The binder covered a patch of avian Nudix hydrolase 18 made of several strands and the loops beside them, a surface that mixes hydrophobic side chains with charged ones. The binder was a nanobody, numbered here sequentially along its chain, as is the target.

Target sequence: MGEAPAAELDAVLGGGGWDVGANFEGPPPPTGPVRLGRNACYVVLAVLFNEEDEVLLVQEAKAECRGRWYLPAGRMEPGEGIVAAMRREVKEETGLECQPLSLLALEERGPAWIRFAFLARPTGPPDGHWCPL

Starting nanobody: QVQLQESGGGLVQPGGSLRLSCAASGSNISFYDVGWYRQAPGKQREPVAISITSVIILYAEPVKGRFTISRDNAQNKVYLQMNSLKPEDTAVYYCWLGDPPEDEASWGQGTQVTVSS

Folding the sequences together gives this model.
């Protein structure tokens, strides 16, 4: 389960923080100010489980990526909330409505790219886009 | 541009083990989603194991419990440990890196795994 530890949540709610250096991997991104709304990209990704604990993948159709199966994912659009973006990307790519269950991971790739990985459950019948893992 | 080279394939008897290796050059694999796909003759390329982060690792159902994907960021390599191999595991295995910020992917040339007596 990828939920944040309780101690980290308490620190945020109390106006503090926690030392993320213990879990940092790799060099920092290039230095320079992050300009929210101009130079940051939020990406959503969904790990969908069905009632048999199978994960839904979608197949990329681009010629250079022939045969690639991947999790539903995409960019948050201007004016959109991050959970709404996740639901929209899942709907667009799989045809399914879904219920978000939790945030599994948050990943930053330098100052320009942040990905939110959600755990979610489909709430409607499969439409034939499933490739169970 | 990231370049990928697989190795470790070969002929193995049912029940045997192989460890596939994928050496990456041109960039650090820690910045990518990594995975292994396979393609048997006459079939579509299918995912075998995908590591989205060091935390989210997904396996295809036929290989769960038998295959393990791992990374070595220091050596810039991705591995697939394949145990209890079966004839239906026979395929060309491809290393895959996904570059989500660039919405791109890189593939290796593939390494043949053949499981037969």
């Amino acid at each position: 389960m990828g939920e944040a530890p309780a101690a980290e949540l308490d620190a945020v709610l109390g106006g503090g923080g926690w030392d993320v250096g213990a879990n940092f991997e790799g060099p920092p991104p290039p230095t320079g100010p992050v300009r929210l709304g101009r130079n940051a990209c939020y990406v959503v990704l969904a790990v969908l489980f069905n009632e048999e604990d199978e994960v839904l993948l979608v197949q990329e159709a681009k010629a250079e990526c022939r045969g690639r199966w991947y999790l539903p994912a995409g960019r948050m659009e201007p004016g959109e909330g991050i959970v709404a973006a996740m639901r929209r990307e899942v709907k667009e790519e799989t045809g399914l409505e879904c219920q978000p269950l939790s945030l599994l991971a948050l990943e930053e790739r330098g100052p320009a790219w942040i990905r939110f990985a959600f755990l979610a459950r489909p709430t409607g019948p499969p439409d034939g886009h499933w490739c169970p893992l | 541009q990231v370049q990928l080279q697989e190795s470790g394939g070969g002929l193995v008897q049912p029940g045997g083990s192989l460890r596939l290796s994928c050496a990456a050059s041109g960039s650090n694999i820690s910045f990518y989603d990594v995975g292994w796909y396979r393609q048997a003759p006459g079939k579509q390329r299918e995912p075998v194991a995908i590591s989205i982060t060091s935390v989210i690792i997904l396996y295809a159902e036929p290989v769960k419990g038998r295959f393990t994907i791992s990374r070595d960021n220091a050596q810039n390599k991705v591995y697939l440990q394949m145990n209890s191999l079966k004839p239906e595991d026979t395929a060309v295995y491809y290393c895959w890196l996904g570059d989500p910020p660039e919405d791109e992917a890189s593939w290796g040339q593939g390494t043949q795994v053949t499981v037969s007596s």

Every structure and binding outcome described here came from computation rather than experiment. In each round, a script mutated the best design so far, called the template.

## Round 1: A105D

With A105D in place, the binder was predicted to bind about as well as before. In CDR3, alanine had rested against target R68, and aspartate added a salt bridge to it. However, the pose shifted and binder I56 left target L104, which may have offset the gain. The template was unchanged.

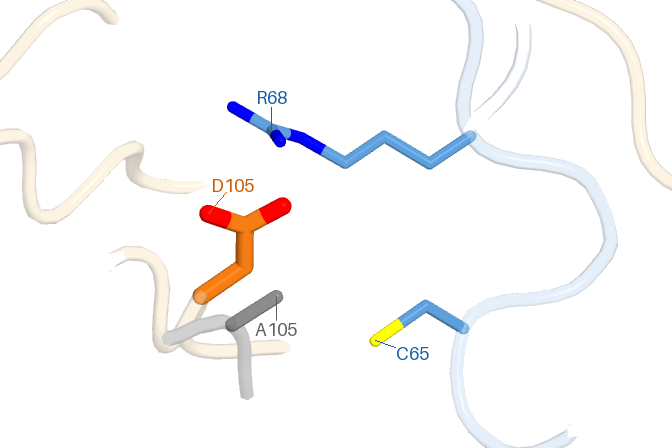
Binder mutation A105D near target C65 and R68, with the old side chain gray, the new one orange and target residues blue. Dashes in these pictures mark polar contacts in a single prediction; some don't hold up in repeat predictions, and the text doesn't count them.

## Round 2: F31Q and L58D

On taking F31Q and L58D, the binder was expected to engage the target less well. The backbone of F31 in CDR1 had hydrogen-bonded to target R109, while L58 in CDR2 had lain against target V55 and L71. The variant could not be placed reliably. Burying a charge among hydrophobic residues is a plausible cause, although neither mutation was tested alone. Both were discarded.

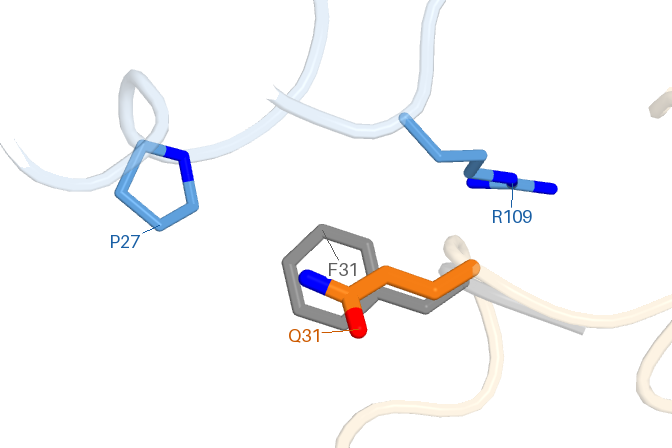
F31Q beside target P27 and R109, with the variant laid onto the template's pose.

## Round 3: I50F and P101M

Against the template, I50F with P101M gave better predicted binding. I50 in CDR2 had only grazed target W69, whereas the larger phenylalanine reached target L57 and Y70. Methionine in CDR3 kept proline's contacts with target R109 and W113, and binder A60 gained target L133. The added hydrophobic packing may explain the improvement, and the pair became the template.

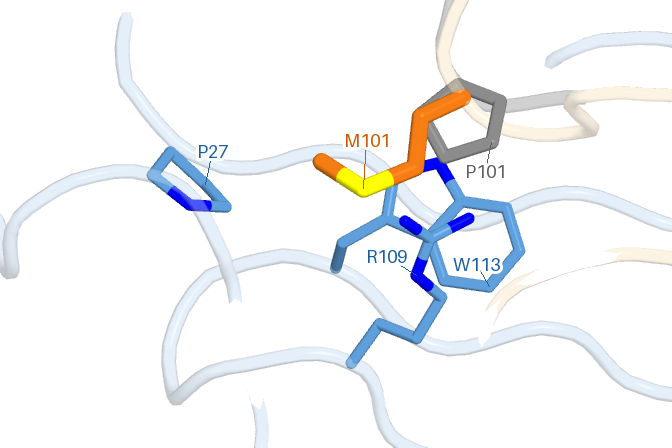
P101M with target P27, R109 and W113.

## Round 4: L58V and M101W

When L58V and M101W were modeled, the complex was destabilized. The shorter valine held target V55 but no longer reached L71, while tryptophan met the same target residues as methionine, R109 and W113. The lost hydrophobic contact offered one explanation, but a cost from the bulkier ring could not be excluded. Neither mutation was kept.

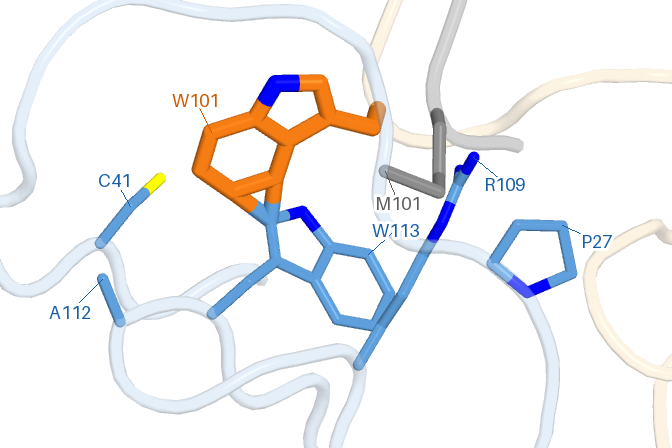
M101W among target P27, C41, R109, A112 and W113.

## Round 5: T53M and A105D

With T53M and A105D in place, predicted binding improved. T53 in CDR2 had only brushed the target's strands, but the long, flexible methionine settled against target A105, L106, E107, R115 and A117. Binder D105 again formed a salt bridge with target R68. Elsewhere, binder K64 hydrogen-bonded to the backbone of target D53, and binder D33 was no longer close to the like charge of target E107.

Since A105D alone had made little difference on the starting design, methionine was the likelier contributor, though it was never isolated. Both mutations were carried forward.

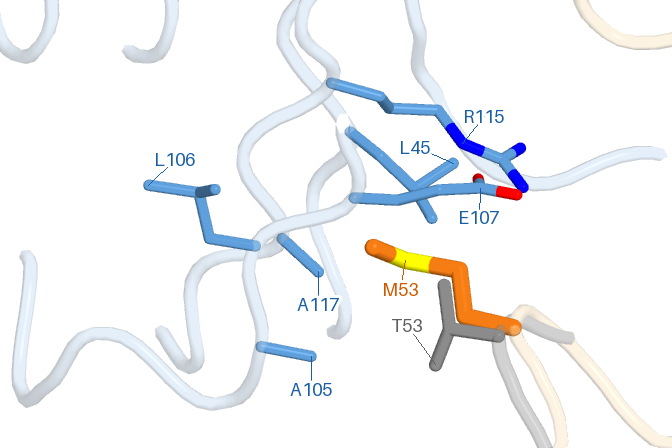
T53M with target L45, A105, L106, E107, R115 and A117.

## Round 6: Y59Q and P100Y

Once the binder took on Y59Q and P100Y, its predicted engagement was impaired. Position 59 in CDR2 went from no stable contact to a faint one with target L133. In CDR3, proline had lain against target R109, W113 and R115; tyrosine kept only R115 of these and added V43. Binder D99 gained a salt bridge to target R109, but binder F50 lost target L57 and the K64 hydrogen bond disappeared. The losses apparently outweighed the gains, and the template stood.

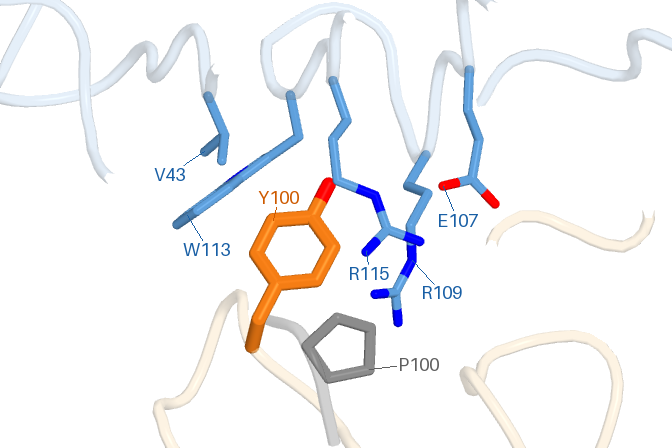
P100Y with target V43, E107, R109, W113 and R115.

## Round 7: I52V

Compared with the template, I52V was predicted to bind better. Isoleucine in CDR2 had made only glancing contact with target L45, L71 and R115, whereas valine packed against target Y70. Binder F50 and D33 also closed on Y70, with D33 forming a hydrogen bond, although binder L58 lost target V55. Removing one methylene group may have made room for the tyrosine to nestle among these residues. This single mutation was kept.

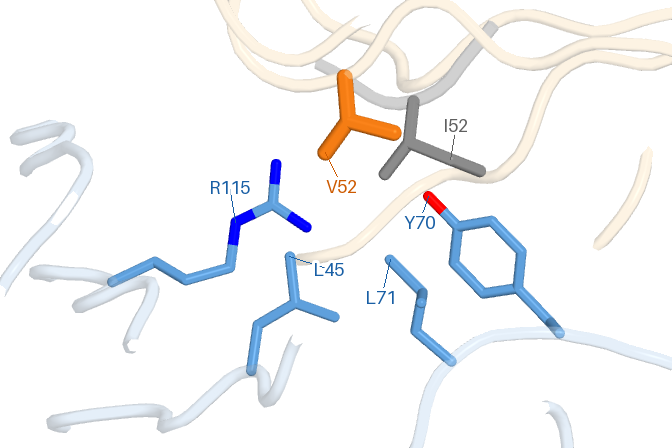
I52V with target L45, Y70, L71 and R115.

## Round 8: I57H and G98F

When I57H and G98F were modeled, the complex was stabilized. Position 57 in CDR2 made no lasting contact with either side chain. In CDR3, glycine had offered the target nothing, while phenylalanine laid an aromatic ring against target Y70. Binder L58 also gained target V47. The contacts suggested that further enclosing Y70 helped, although an indirect effect of histidine remained possible. Both mutations entered the template.

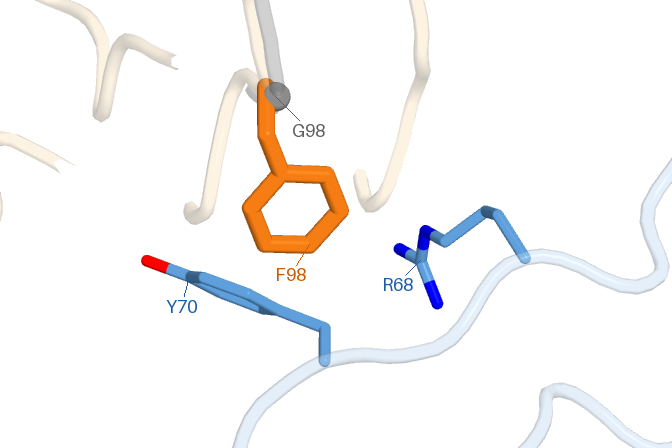
G98F beside target R68 and Y70.

## Round 9: I56H and M101V

With I56H and M101V in place, the binder was predicted to bind worse. Histidine in CDR2 still met target L104, and valine still met target R109 and W113. A more polar side chain at 56 or a shorter one at 101 might have fitted less well, but the unchanged contacts did not explain the result. The pair was dropped.

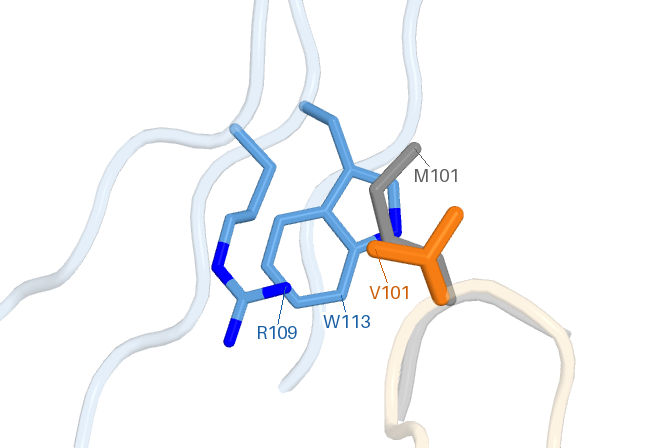
M101V with target R109 and W113.

## Round 10: F31W and V55D

After the binder took on F31W and V55D, its predicted engagement was largely preserved. Tryptophan lay against target R109 as phenylalanine had, though the backbone hydrogen bond was lost. Binder V55 in CDR2 had scarcely reached target A105, and aspartate made no stable contact, so its charge probably remained in solvent. Binder D105 gained packing against target R68. The template was retained.

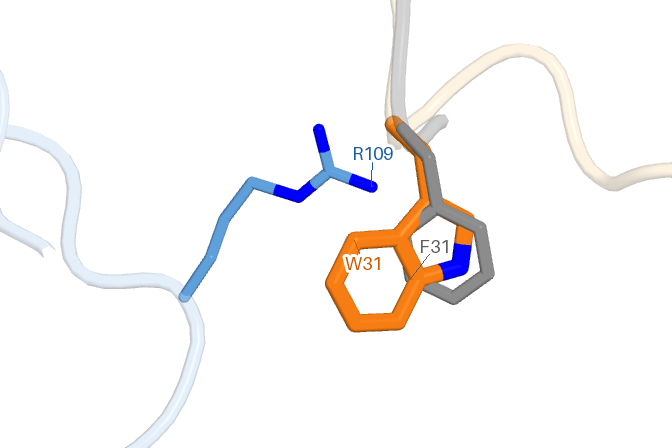
F31W beside target R109.

## Round 11: Y59N and F98Y

Relative to the template, Y59N with F98Y was predicted to bind about equally well. Position 59 traded a marginal contact with target L133 for another with target V55. Tyrosine at 98 packed against target Y70 just as phenylalanine had, suggesting that the ring mattered and the hydroxyl added little. Neither mutation was adopted.

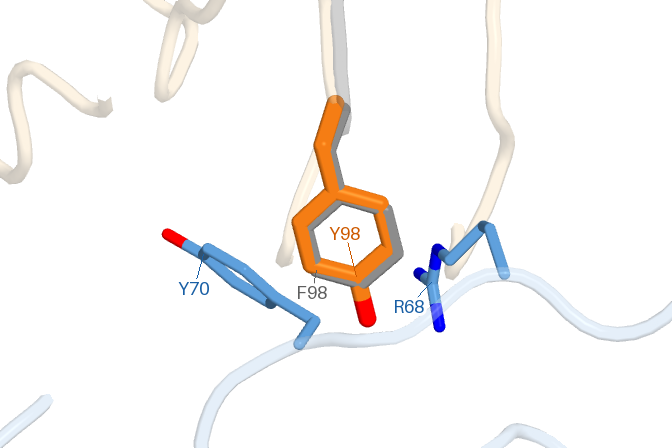
F98Y with target R68 and Y70.

## Round 12: V55I and W96V

When V55I and W96V were modeled, the complex was strongly destabilized. Isoleucine made firmer contact with target A105 than valine had. In CDR3, however, W96 had packed against target Y70, and the much smaller valine lost touch with the target. Binder F50 and V52 also lost Y70, and binder L58 lost target V47. This pattern suggested that the tryptophan supported the whole cluster around Y70. Both mutations were rejected.

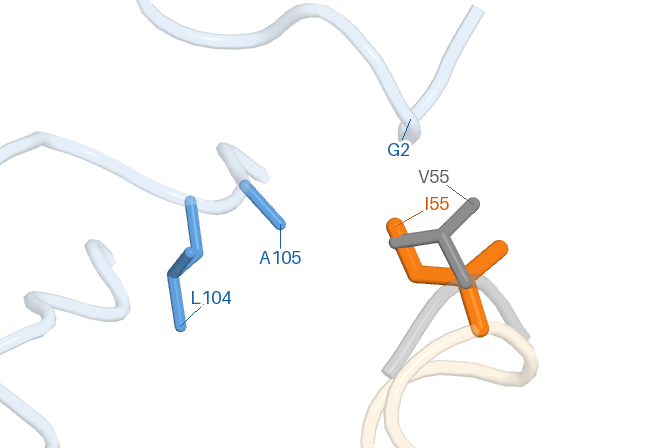
Binder V55I near target G2, L104 and A105.

## Round 13: D33E and D105Y

With D33E and D105Y in place, predicted binding was far worse. In CDR1, the longer glutamate kept the salt bridge to target R115 but lost aspartate's hydrogen bond and packing with target Y70. Tyrosine at 105 lay against target R68 but could not form a salt bridge. As in round 12, binder F50 and V52 lost Y70, and L58 lost target V47. Disruption around Y70 was again a likely cause, though the mutations' shares could not be separated. The template stood.

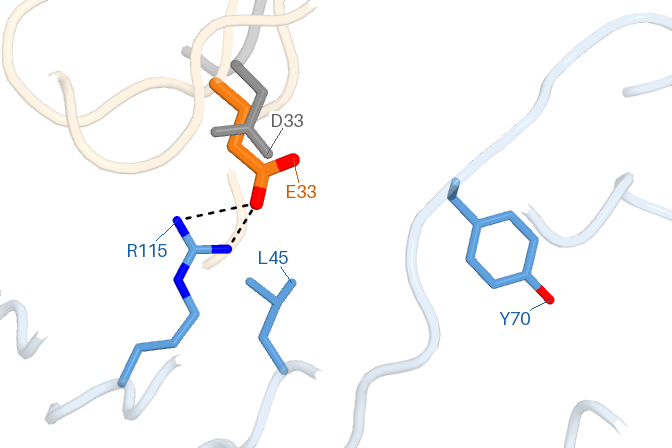
D33E with target L45, Y70 and R115.

## Round 14: I56Y

On taking I56Y, the binder was expected to engage the target less well. Tyrosine contacted target L104 just as isoleucine had, so the contacts gave no reason for the decline. Together with the histidine in round 9, the result suggested that this site suited a branched aliphatic side chain better than a polar ring. Isoleucine was retained.

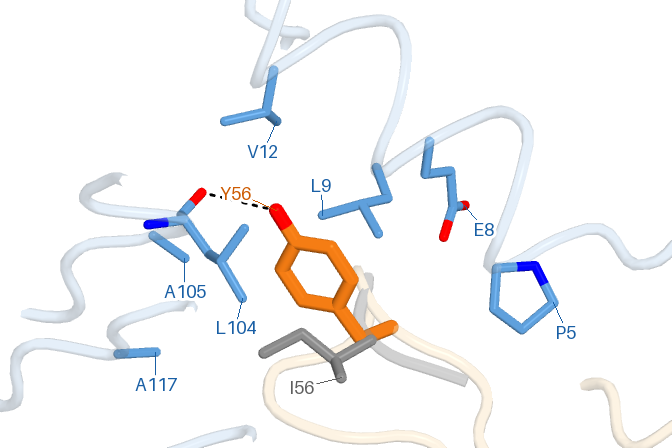
I56Y with target P5, E8, L9, V12, L104, A105 and A117.

## Round 15: Y32A and P100G

Against the template, Y32A with P100G gave about the same predicted binding. Alanine in CDR1 gave up a faint contact with target R109, and glycine only skimmed target W113 and R115, where proline had packed. Binder F50 gained target L133, while binder F31 lost its hydrogen bond to target R109 and L58 lost target V47. These contacts appeared dispensable, or their loss was compensated. The template was unchanged.

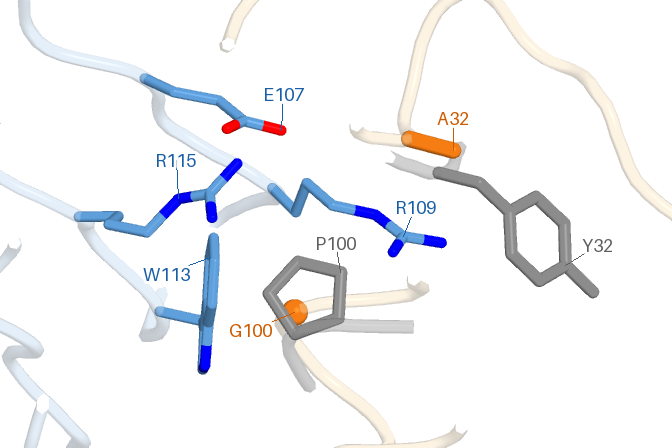
P100G and Y32A near target E107, R109, W113 and R115.

## What the predictions favored

The best design emerged from round 8 and carried I50F, I52V, T53M, I57H, G98F, P101M and A105D. It was predicted to bind far better than the starting nanobody, with a confidently modeled interface.

Final nanobody: QVQLQESGGGLVQPGGSLRLSCAASGSNISFYDVGWYRQAPGKQREPVAFSVMSVIHLYAEPVKGRFTISRDNAQNKVYLQMNSLKPEDTAVYYCWLFDPMEDEDSWGQGTQVTVSS

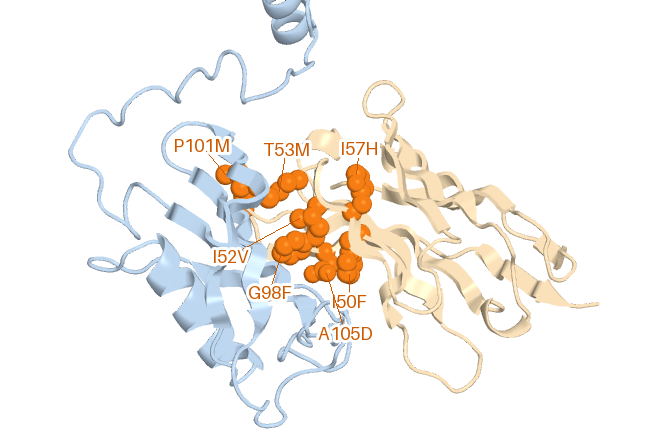
The final complex, with the target pale blue, the binder pale orange and side chains that differ from the start shown as orange spheres.

Above all, the predictions favored enclosing target Y70. The binder did this with aromatic rings at 50, 96 and 98, a small valine at 52, and an aspartate at 33 that hydrogen-bonded to Y70 while pairing with target R115. Along the target's strands, the favored design placed hydrophobic side chains: methionine at 53 against A105 through E107, isoleucine at 56 against L104, leucine at 58 against V47 and L71, and methionine at 101 against R109 and W113. Binder D99 and D105 answered the positive charges of target R109 and R68, although the salt bridge to R68 brought no net predicted gain alone.

Binder positions 31, 32, 55 and 59 appeared more tolerant. The predictions disfavored tyrosine at 56 and, with less certainty because the mutations came in pairs, a charged or shorter side chain at 58 and a bulky one at 100. The changes most worth avoiding were those that loosened the cluster around Y70, as seen in the variants that shrank W96 or lengthened D33.